Q: What chemical problem does this site pose? The target is a Listeria type IV toxin-antitoxin system protein with an AbiEi family antitoxin domain.

Target sequence: MTVQRGVYVIEEGFVDDFFLLQYQFPKGIYSHETALYLLGFLDRVPIEIVMTFPFGTNTRPIIISQYHDSGMIEIERSGGQLVKVYNRERTLVDLVTRYQADKEQLIPAFKQYARWDKKNVPQLFRYAKLFGLEEKIRGYMEVLL

Starting 71-residue minibinder: SEDDQVTERRGNLIITLERYSPPDAPDDDENPFETVRIRRADRSPVRLPQDEPVTEAVLREMAAELEERRR

This is the structural model for those sequences.
Amino acid sequence: MTVQRGVYVIEEGFVDDFFLLQYQFPKGIYSHETALYLLGFLDRVPIEIVMTFPFGTNTRPIIISQYHDSGMIEIERSGGQLVKVYNRERTLVDLVTRYQADKEQLIPAFKQYARWDKKNVPQLFRYAKLFGLEEKIRGYMEVLL
Amino acid sequence: SEDDQVTERRGNLIITLERYSPPDAPDDDENPFETVRIRRADRSPVRLPQDEPVTEAVLREMAAELEERRR
Repeated sequence: MTVQRGVYVIEEGFVDDFFLLQYQFPKGIYSHETALYLLGFLDRVPIEIVMTFPFGTNTRPIIISQYHDSGMIEIERSGGQLVKVYNRERTLVDLVTRYQADKEQLIPAFKQYARWDKKNVPQLFRYAKLFGLEEKIRGYMEVLL
Repeated sequence: SEDDQVTERRGNLIITLERYSPPDAPDDDENPFETVRIRRADRSPVRLPQDEPVTEAVLREMAAELEERRR
């Protein structure tokens, strides 16, 4: 485990901010840039916290299980505090959805993914298909593989 | 778009609720994905225990406003 200088996740009495927000929103899942940070793909604490949750127009259980929960994992913060975050593959799909054609935001994320030795490309494309983004994601992956 | 998000300020926090609508997702009535983005007004790192609490009631109120804009 790597502890950054200036981060006091192991100090007695500190409660992790991501755990506090997760506690307030049990159905929320950290997404986008916040997921990258929590998974160890960004080094700096973000200035914006991003969470995805099922408050919209419909909370039907099948939509929650098929779309909202797809790709969710739990990770441990300090003191055994668990938070929900999307895995790396689902996070890429979410980033494409949010930034669409903004290549300056997307290319670095895909380059980092392509170099990651634990990548699961078949699973990436299963999420891409689920959200209608196969062609866009294929475009990034073909250039970088 | 502007119709796809609502922003509120609560103390030192800027809270934006955005509707997530992927291109081939089920009908909008069946796709309840929304994101919340929380930052400090001065863009310093967020410190939730030291800022105003963000509650489910606040987010539900903002989500209801988004639904009004879709109608």

A: A binder must satisfy the backbone hydrogen bonds of an exposed strand while covering hydrophobic patches set among charges. The starting design, our first template, pairs its third strand with target I49, M51 and F53. All structures and binding outcomes here are computed, not measured.

Q: Binder L17, on the second strand, makes no steady contact, and loop residue T55 grazes target F25. Would L17->K + T55->D be a step backward?

A: No, the prediction is more like standing still. Neither new residue holds a contact. The binder shifts, leaving target F25 and gaining contacts with target F55, which may compensate.

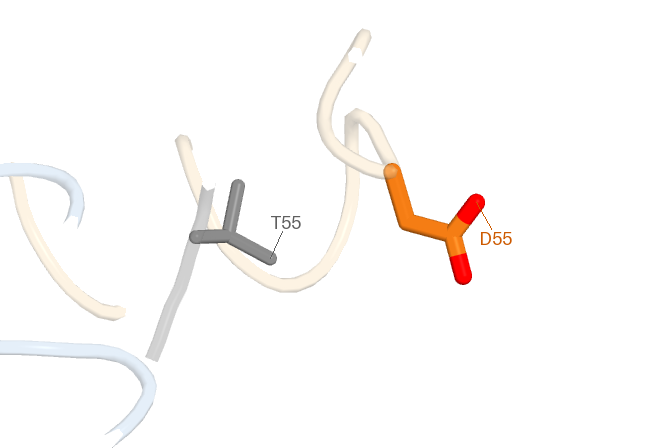
T55->D with the old binder overlaid on the new pose, old side chain gray and new orange; target residues, otherwise blue, are too distant to appear. Here and below, any dashes link polar atoms that lie close in one sampled model; some don't hold up in repeat predictions, and the text doesn't count them.

Q: On the binder's third strand, F33 rests against target Y67, H68 and F131, and T35 against target T52; loop residue D29 is free. What happens to binding with D29->Y + F33->I + T35->D?

A: It likely stays put in the prediction. Y29 reaches target I63, I33 trades target F131 for T52, and D35 hydrogen-bonds to that threonine. These exchanges may balance.

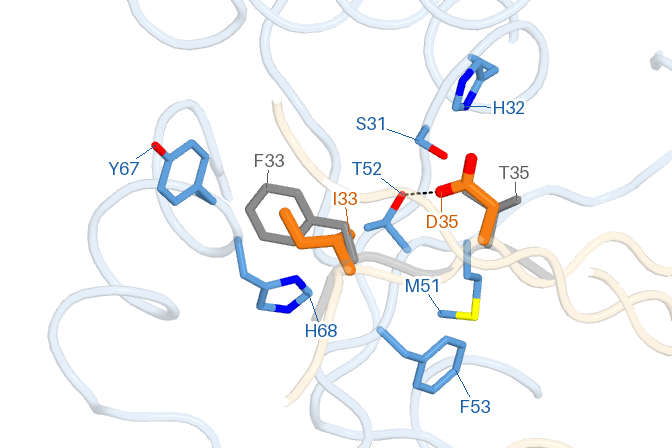
F33->I + T35->D near target T52, Y67 and H68.

Q: Binder loop residue E30 brushes target N58, F33 has those same aromatic partners, and helix residue L59 covers target F25, F53 and F55. Gain, loss or no change from E30->R + F33->R + L59->N?

A: A large predicted loss, with a shifted pose. R30 grazes target Y67, R33 lies near positive target R90, and N59 keeps only target F25. Repulsion and lost hydrophobic cover could both contribute.

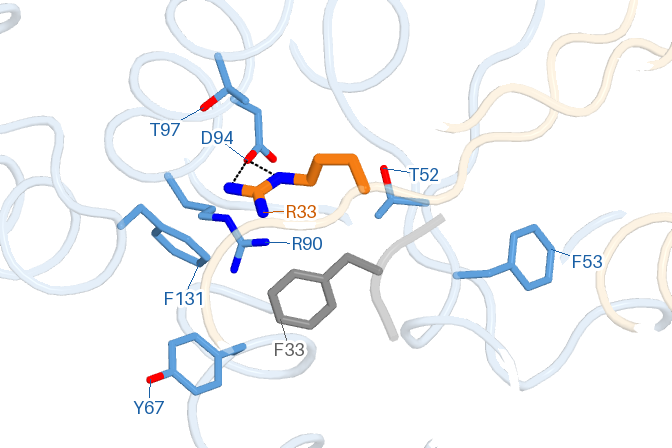
F33->R near target Y67, R90 and F131.

Q: In the binder's loop, D24 touches target G132, and P32 touches target I63. Is D24->S + P32->A a stronger binder?

A: Yes, it is predicted stronger and becomes the template. S24 skims target L130 and G132, while A32 meets target F55 with a backbone hydrogen bond as the pose shifts. Replacing proline frees a backbone NH and relaxes the chain, which may extend the strand pairing, though neither change is isolated.

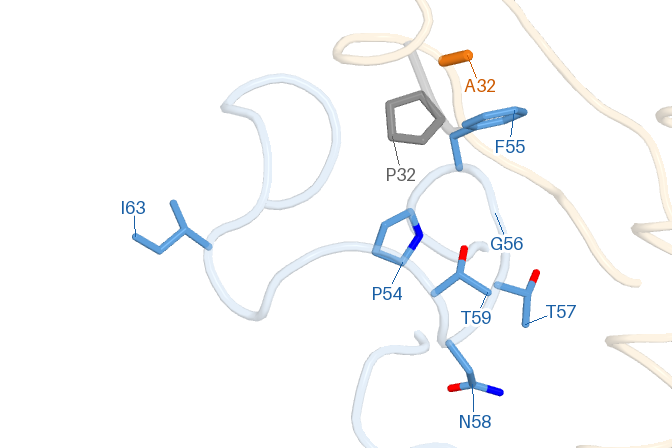
P32->A near target F55, G56 and I63.

Q: Binder R19, on the second strand, now leans on target F55, and loop residue Q50 has no steady partner. If R19->Y + Q50->E were the only difference from the template, would binding remain the same?

A: No, it is expected to decrease. Neither newcomer engages the target, and in the altered pose binder F33 leaves target T52 and F131. That lost packing may matter.

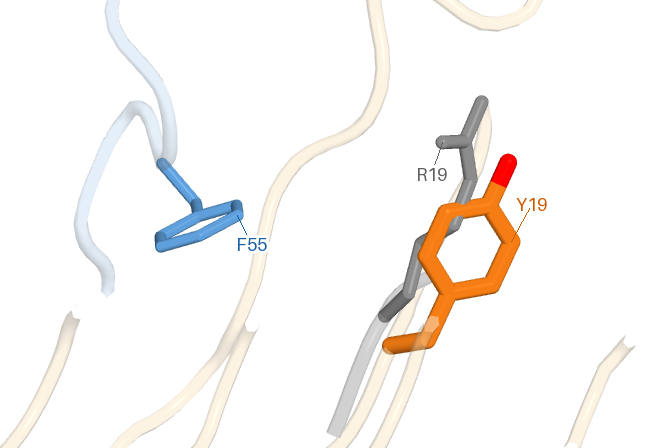
R19->Y near target F55.

Q: Binder strand residue Y20 touches target T97. In the loop, R43 touches target I47, and L48 target D17 and L21. Would Y20->V + R43->G + L48->P set the binder back?

A: No, modelled binding stands still. V20 and G43 only graze their partners, and P48 keeps the packing without the backbone hydrogen bond to target D17. New loop contacts with target F131 and L133 may compensate.

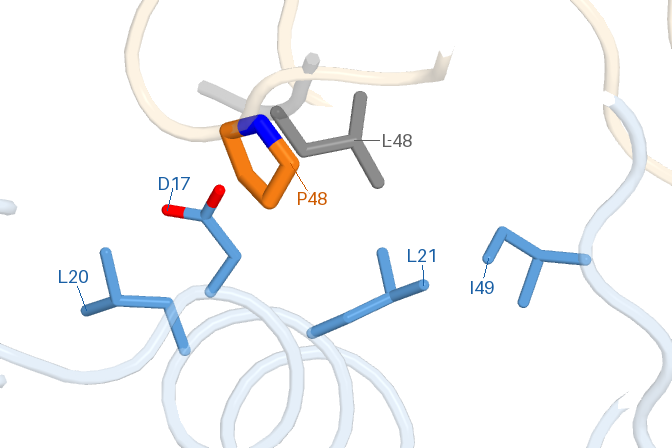
L48->P near target D17, L21 and I49.

Q: Binder A32 pairs with target F55. On the third strand, E34 hydrogen-bonds to target F53 and T57, and R39 lies against target I47 and E48. What happens with A32->R + E34->D + R39->W?

A: Predicted binding goes down. W39 keeps both partners, and D34 bonds to target G56 instead of T57. The pose moves and R32 lacks the backbone bond to target F55, a plausible cost.

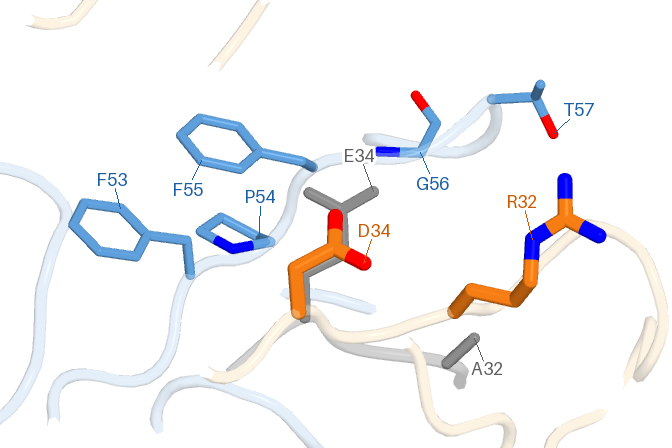
A32->R + E34->D near target F53, F55, G56 and T57.

Q: Next to binder R39, I38 pairs with the backbone of target I49. Gain, loss or no change from I38->Y + R39->K?

A: A heavy computed loss. Y38 keeps the pairing and contacts target L21 and I49, while K39 loses target I47. The bulky ring may force the accompanying pose shift, but the contacts don't explain so large a drop.

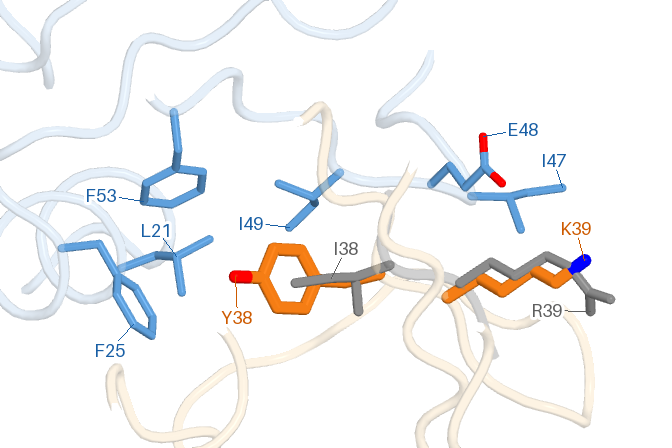
I38->Y + R39->K near target L21, E48 and I49.

Q: Binder Y20 touches target T97, S24 skims target L130 and G132, and E34 reaches target F53, F55, G56 and T57. Is Y20->R + S24->D + E34->L stronger?

A: No, it is predicted to bind about as well. R20 loses contact, D24 grazes target G132, and L34 retains target F53 and F55. Binder R47 gains a salt bridge to target D17, perhaps offsetting the losses.

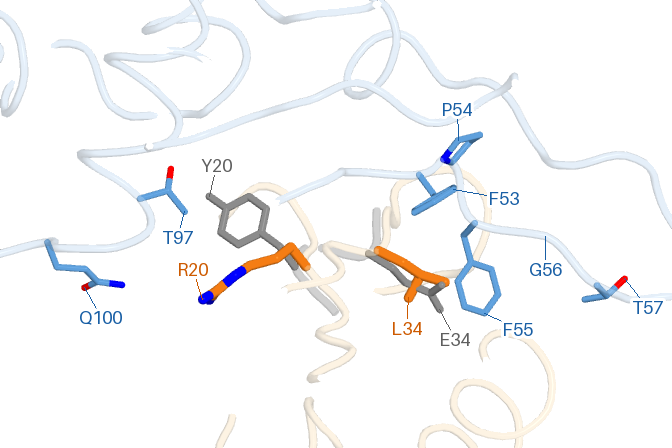
Y20->R + E34->L near target F53, F55 and T97.

Q: Binder F33 sits against target T52 and F131, E34 bonds to target F53 and T57, and R43 touches target I47. With only F33->H + E34->Q + R43->Y, would binding remain the same?

A: No, it is predicted to decrease. Y43 keeps its partner and Q34 its backbone pairing, but H33 merely brushes target T52 and N58. Position 33 may need a more hydrophobic side chain.

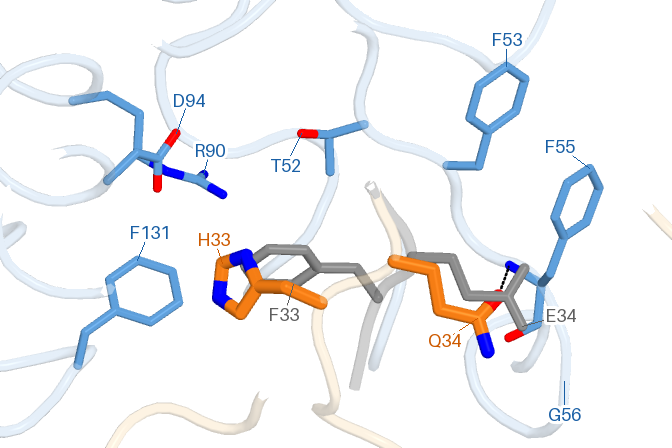
F33->H + E34->Q near target T52, F53 and F131.

Q: Binder R39 contacts target I47 and E48, and helix residue E56 contacts target F25 and N58. Would R39->V + E56->N be a step backward?

A: No, computed binding holds level. V39 keeps target I47 and N56 keeps target F25. Their other contacts seem dispensable, or are offset by gains such as binder S24 bonding to target Y67.

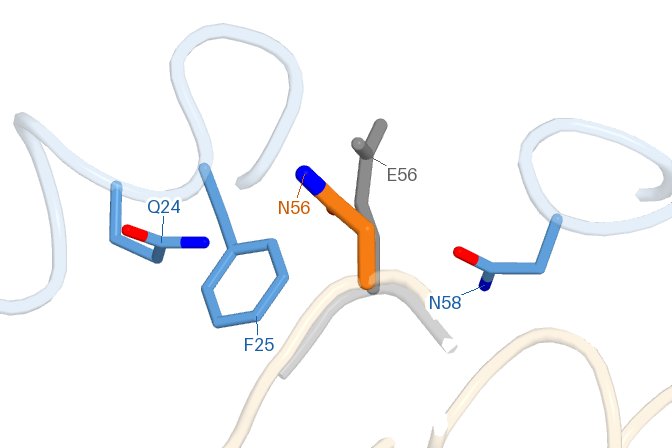
E56->N near target Q24, F25 and N58.

Q: On the same strand as binder R39, R37 lies on target V50 and salt-bridges target E48, though near positive target R98. What happens with R37->N + R39->V?

A: Predicted binding falls sharply. N37 makes only glancing contacts, while V39 touches target E48. Since the previous design tolerates V39, losing R37's reach and charge is the likelier cause.

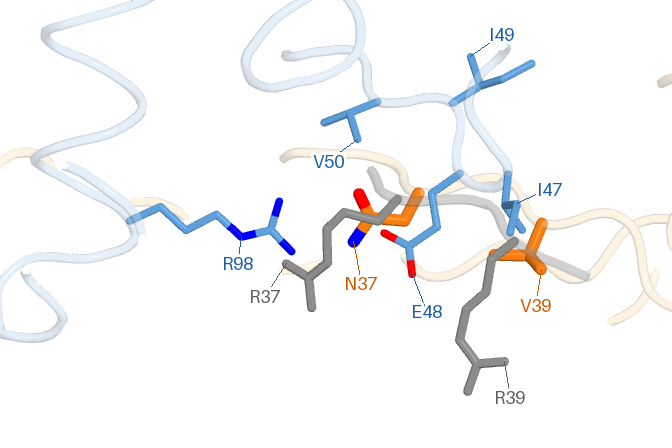
R37->N + R39->V near target E48, V50 and R98.

Q: Binder F33 contacts target T52 and F131, helix residue R60 grazes target N58, and terminal R71 is free. Gain, loss or no change from F33->Y + R60->D + R71->Q?

A: A predicted gain, making this the template. Y33 keeps both partners and adds target Y67, D60 hydrogen-bonds to target N58's side chain and backbone, and Q71 stays free. Fuller aromatic packing and a short hydrogen-bond acceptor could both help.

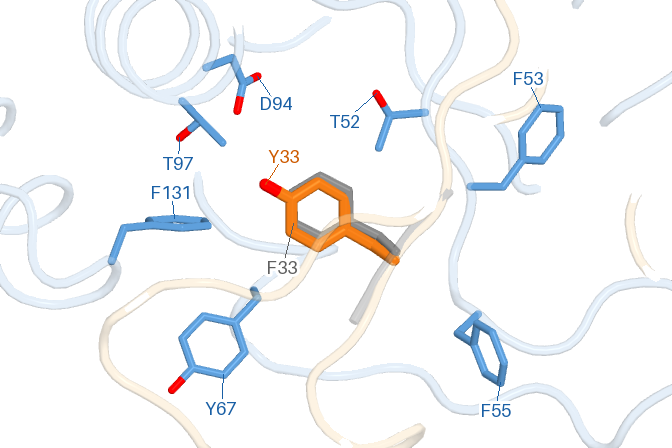
F33->Y near target T52, Y67 and F131.

Q: In the binder's loops, P23 skims target F131 through L133, R43 touches target I47, and L48 meets target D17, L21 and I49. Is P23->A + R43->G + L48->P stronger?

A: No, expected binding is similar. A23 gains a backbone bond to target F131, G43 nearly loses its partner, and P48 retains leucine's contacts. Binder D29 also salt-bridges target R60, without evident net benefit.

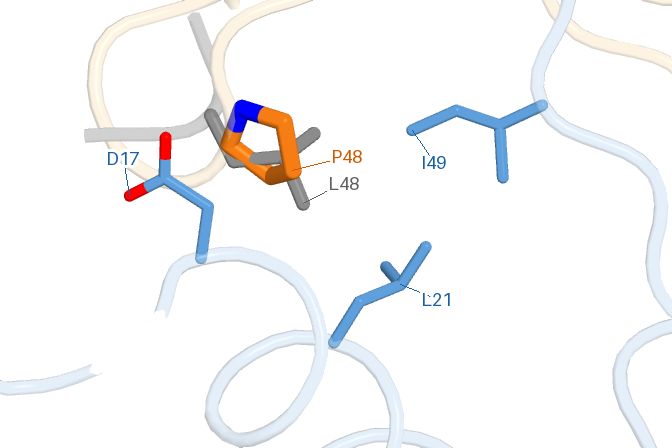
L48->P near target D17, L21 and I49.

Q: Binder E34 contacts target F53 and F55, while loop residue V46 joins L48 against target I49. If E34->K + V46->P + L48->A were the only difference, would binding hold?

A: No, it is predicted to drop steeply. The pose shifts, K34 keeps only its backbone pairing, P46 moves to target L20, and A48 loses contact. Uncovering the hydrophobic patch at target L21 and I49 probably contributes.

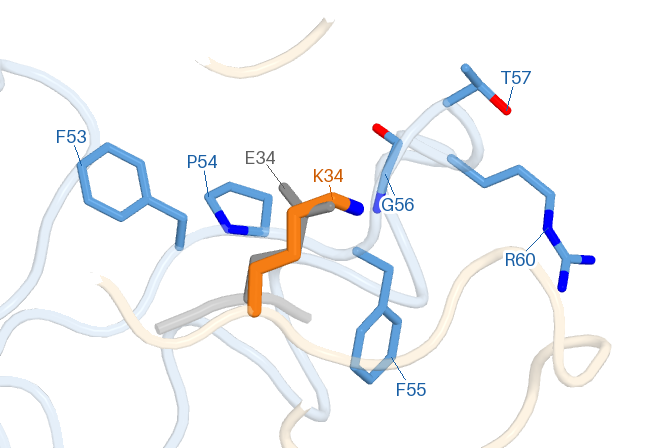
E34->K near target F53, F55 and R60.

Q: Binder P23 still skims target F131, and L48 covers that patch. Would P23->A + L48->P alone be a step backward?

A: Yes, modelled binding worsens. A23 bonds to target F131, but P48 misses target I49. Only R43->G separates this from the earlier neutral design with both changes, so a flexible glycine may help that loop accommodate proline here.

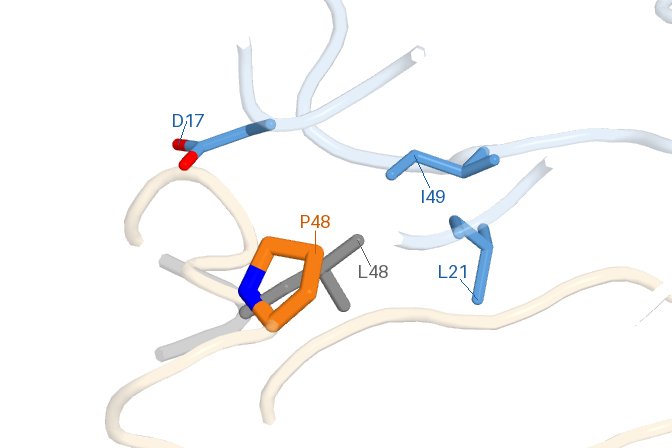
L48->P beside target D17, L21 and I49.

Q: Binder E34 touches target F53 and F55, L48 touches target D17, L21 and I49, and loop residue P53 is free. What happens with E34->D + L48->P + P53->T?

A: Predicted binding goes up, and this becomes the template. D34 keeps the backbone pairing, T53 stays free, and P48 adds target F18. Binder P45 meets target V45, and binder V46 gains a backbone bond to target P46. The loop seems to settle better, but D34 and P48 also occur in losing designs, so no single change earns the credit.

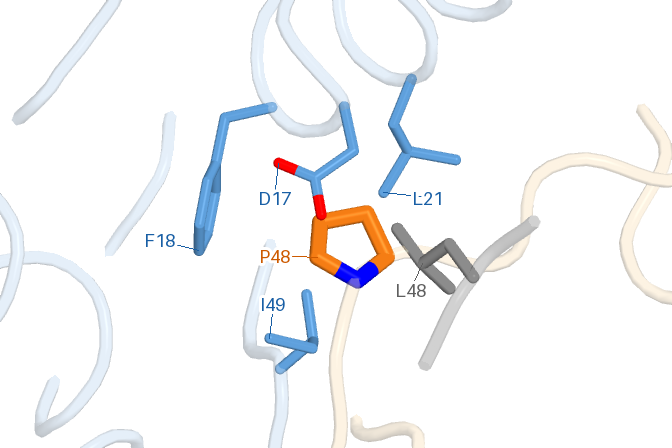
L48->P near target D17, F18, L21 and I49, with the old binder overlaid on the new pose.

Q: Binder D29 now touches target F55 and salt-bridges target R60, N31 touches target Y67, and T35 touches target T52. Gain, loss or no change from D29->Q + N31->L + T35->I?

A: A predicted loss. Q29 disengages, L31 keeps its partner, and I35 switches to target H32. Binder P22, S24 and A25 leave target Y67, which may compound the missing salt bridge.

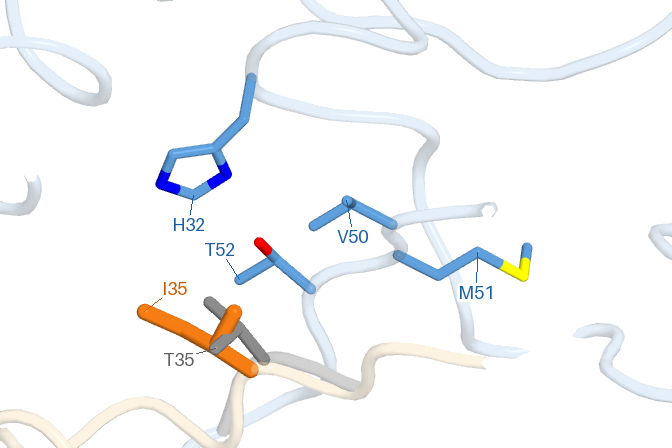
T35->I near target H32, V50 and T52.

Q: Which design comes out best overall?

A: The one carrying D24->S + P32->A + F33->Y + E34->D + L48->P + P53->T + R60->D + R71->Q. It is predicted to bind far better than the start, with a confidently modelled interface.

Final sequence: SEDDQVTERRGNLIITLERYSPPSAPDDDENAYDTVRIRRADRSPVRPPQDETVTEAVLDEMAAELEERRQ

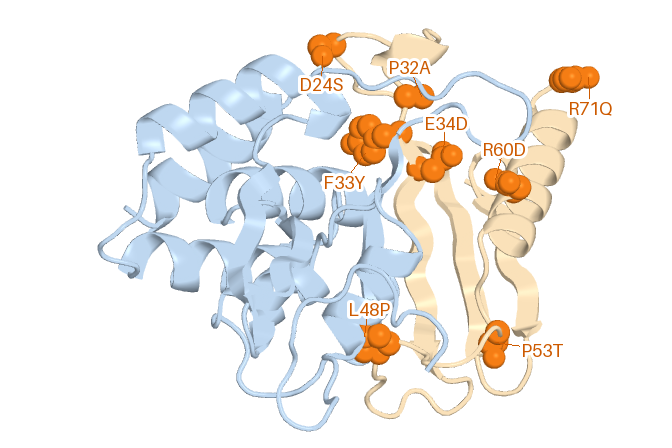
The final complex, target pale blue and binder pale orange, with side chains that differ from the start as orange spheres.

Q: What does this target want from a binder?

A: The predictions favor backbone pairing from binder positions 34, 36 and 38 to target F53, M51 and I49. Along that strand, they favor a hydrophobic residue at 33, tyrosine in the best design, and arginine at 37 for target E48.

Around it, they favor alanine at 32 against target F55, leucine at 59 on target F25 and F53, and aspartates at 29 and 60 facing target R60 and N58. Position 48 suits leucine or, with compatible neighbors, proline to cover target L21 and I49.

They disfavor designs with arginine or histidine at 33, a short neutral residue at 37, a bulky ring at 38, or lost hydrophobic cover at 48 or 59. Because the changes come in groups, each preference remains an inference.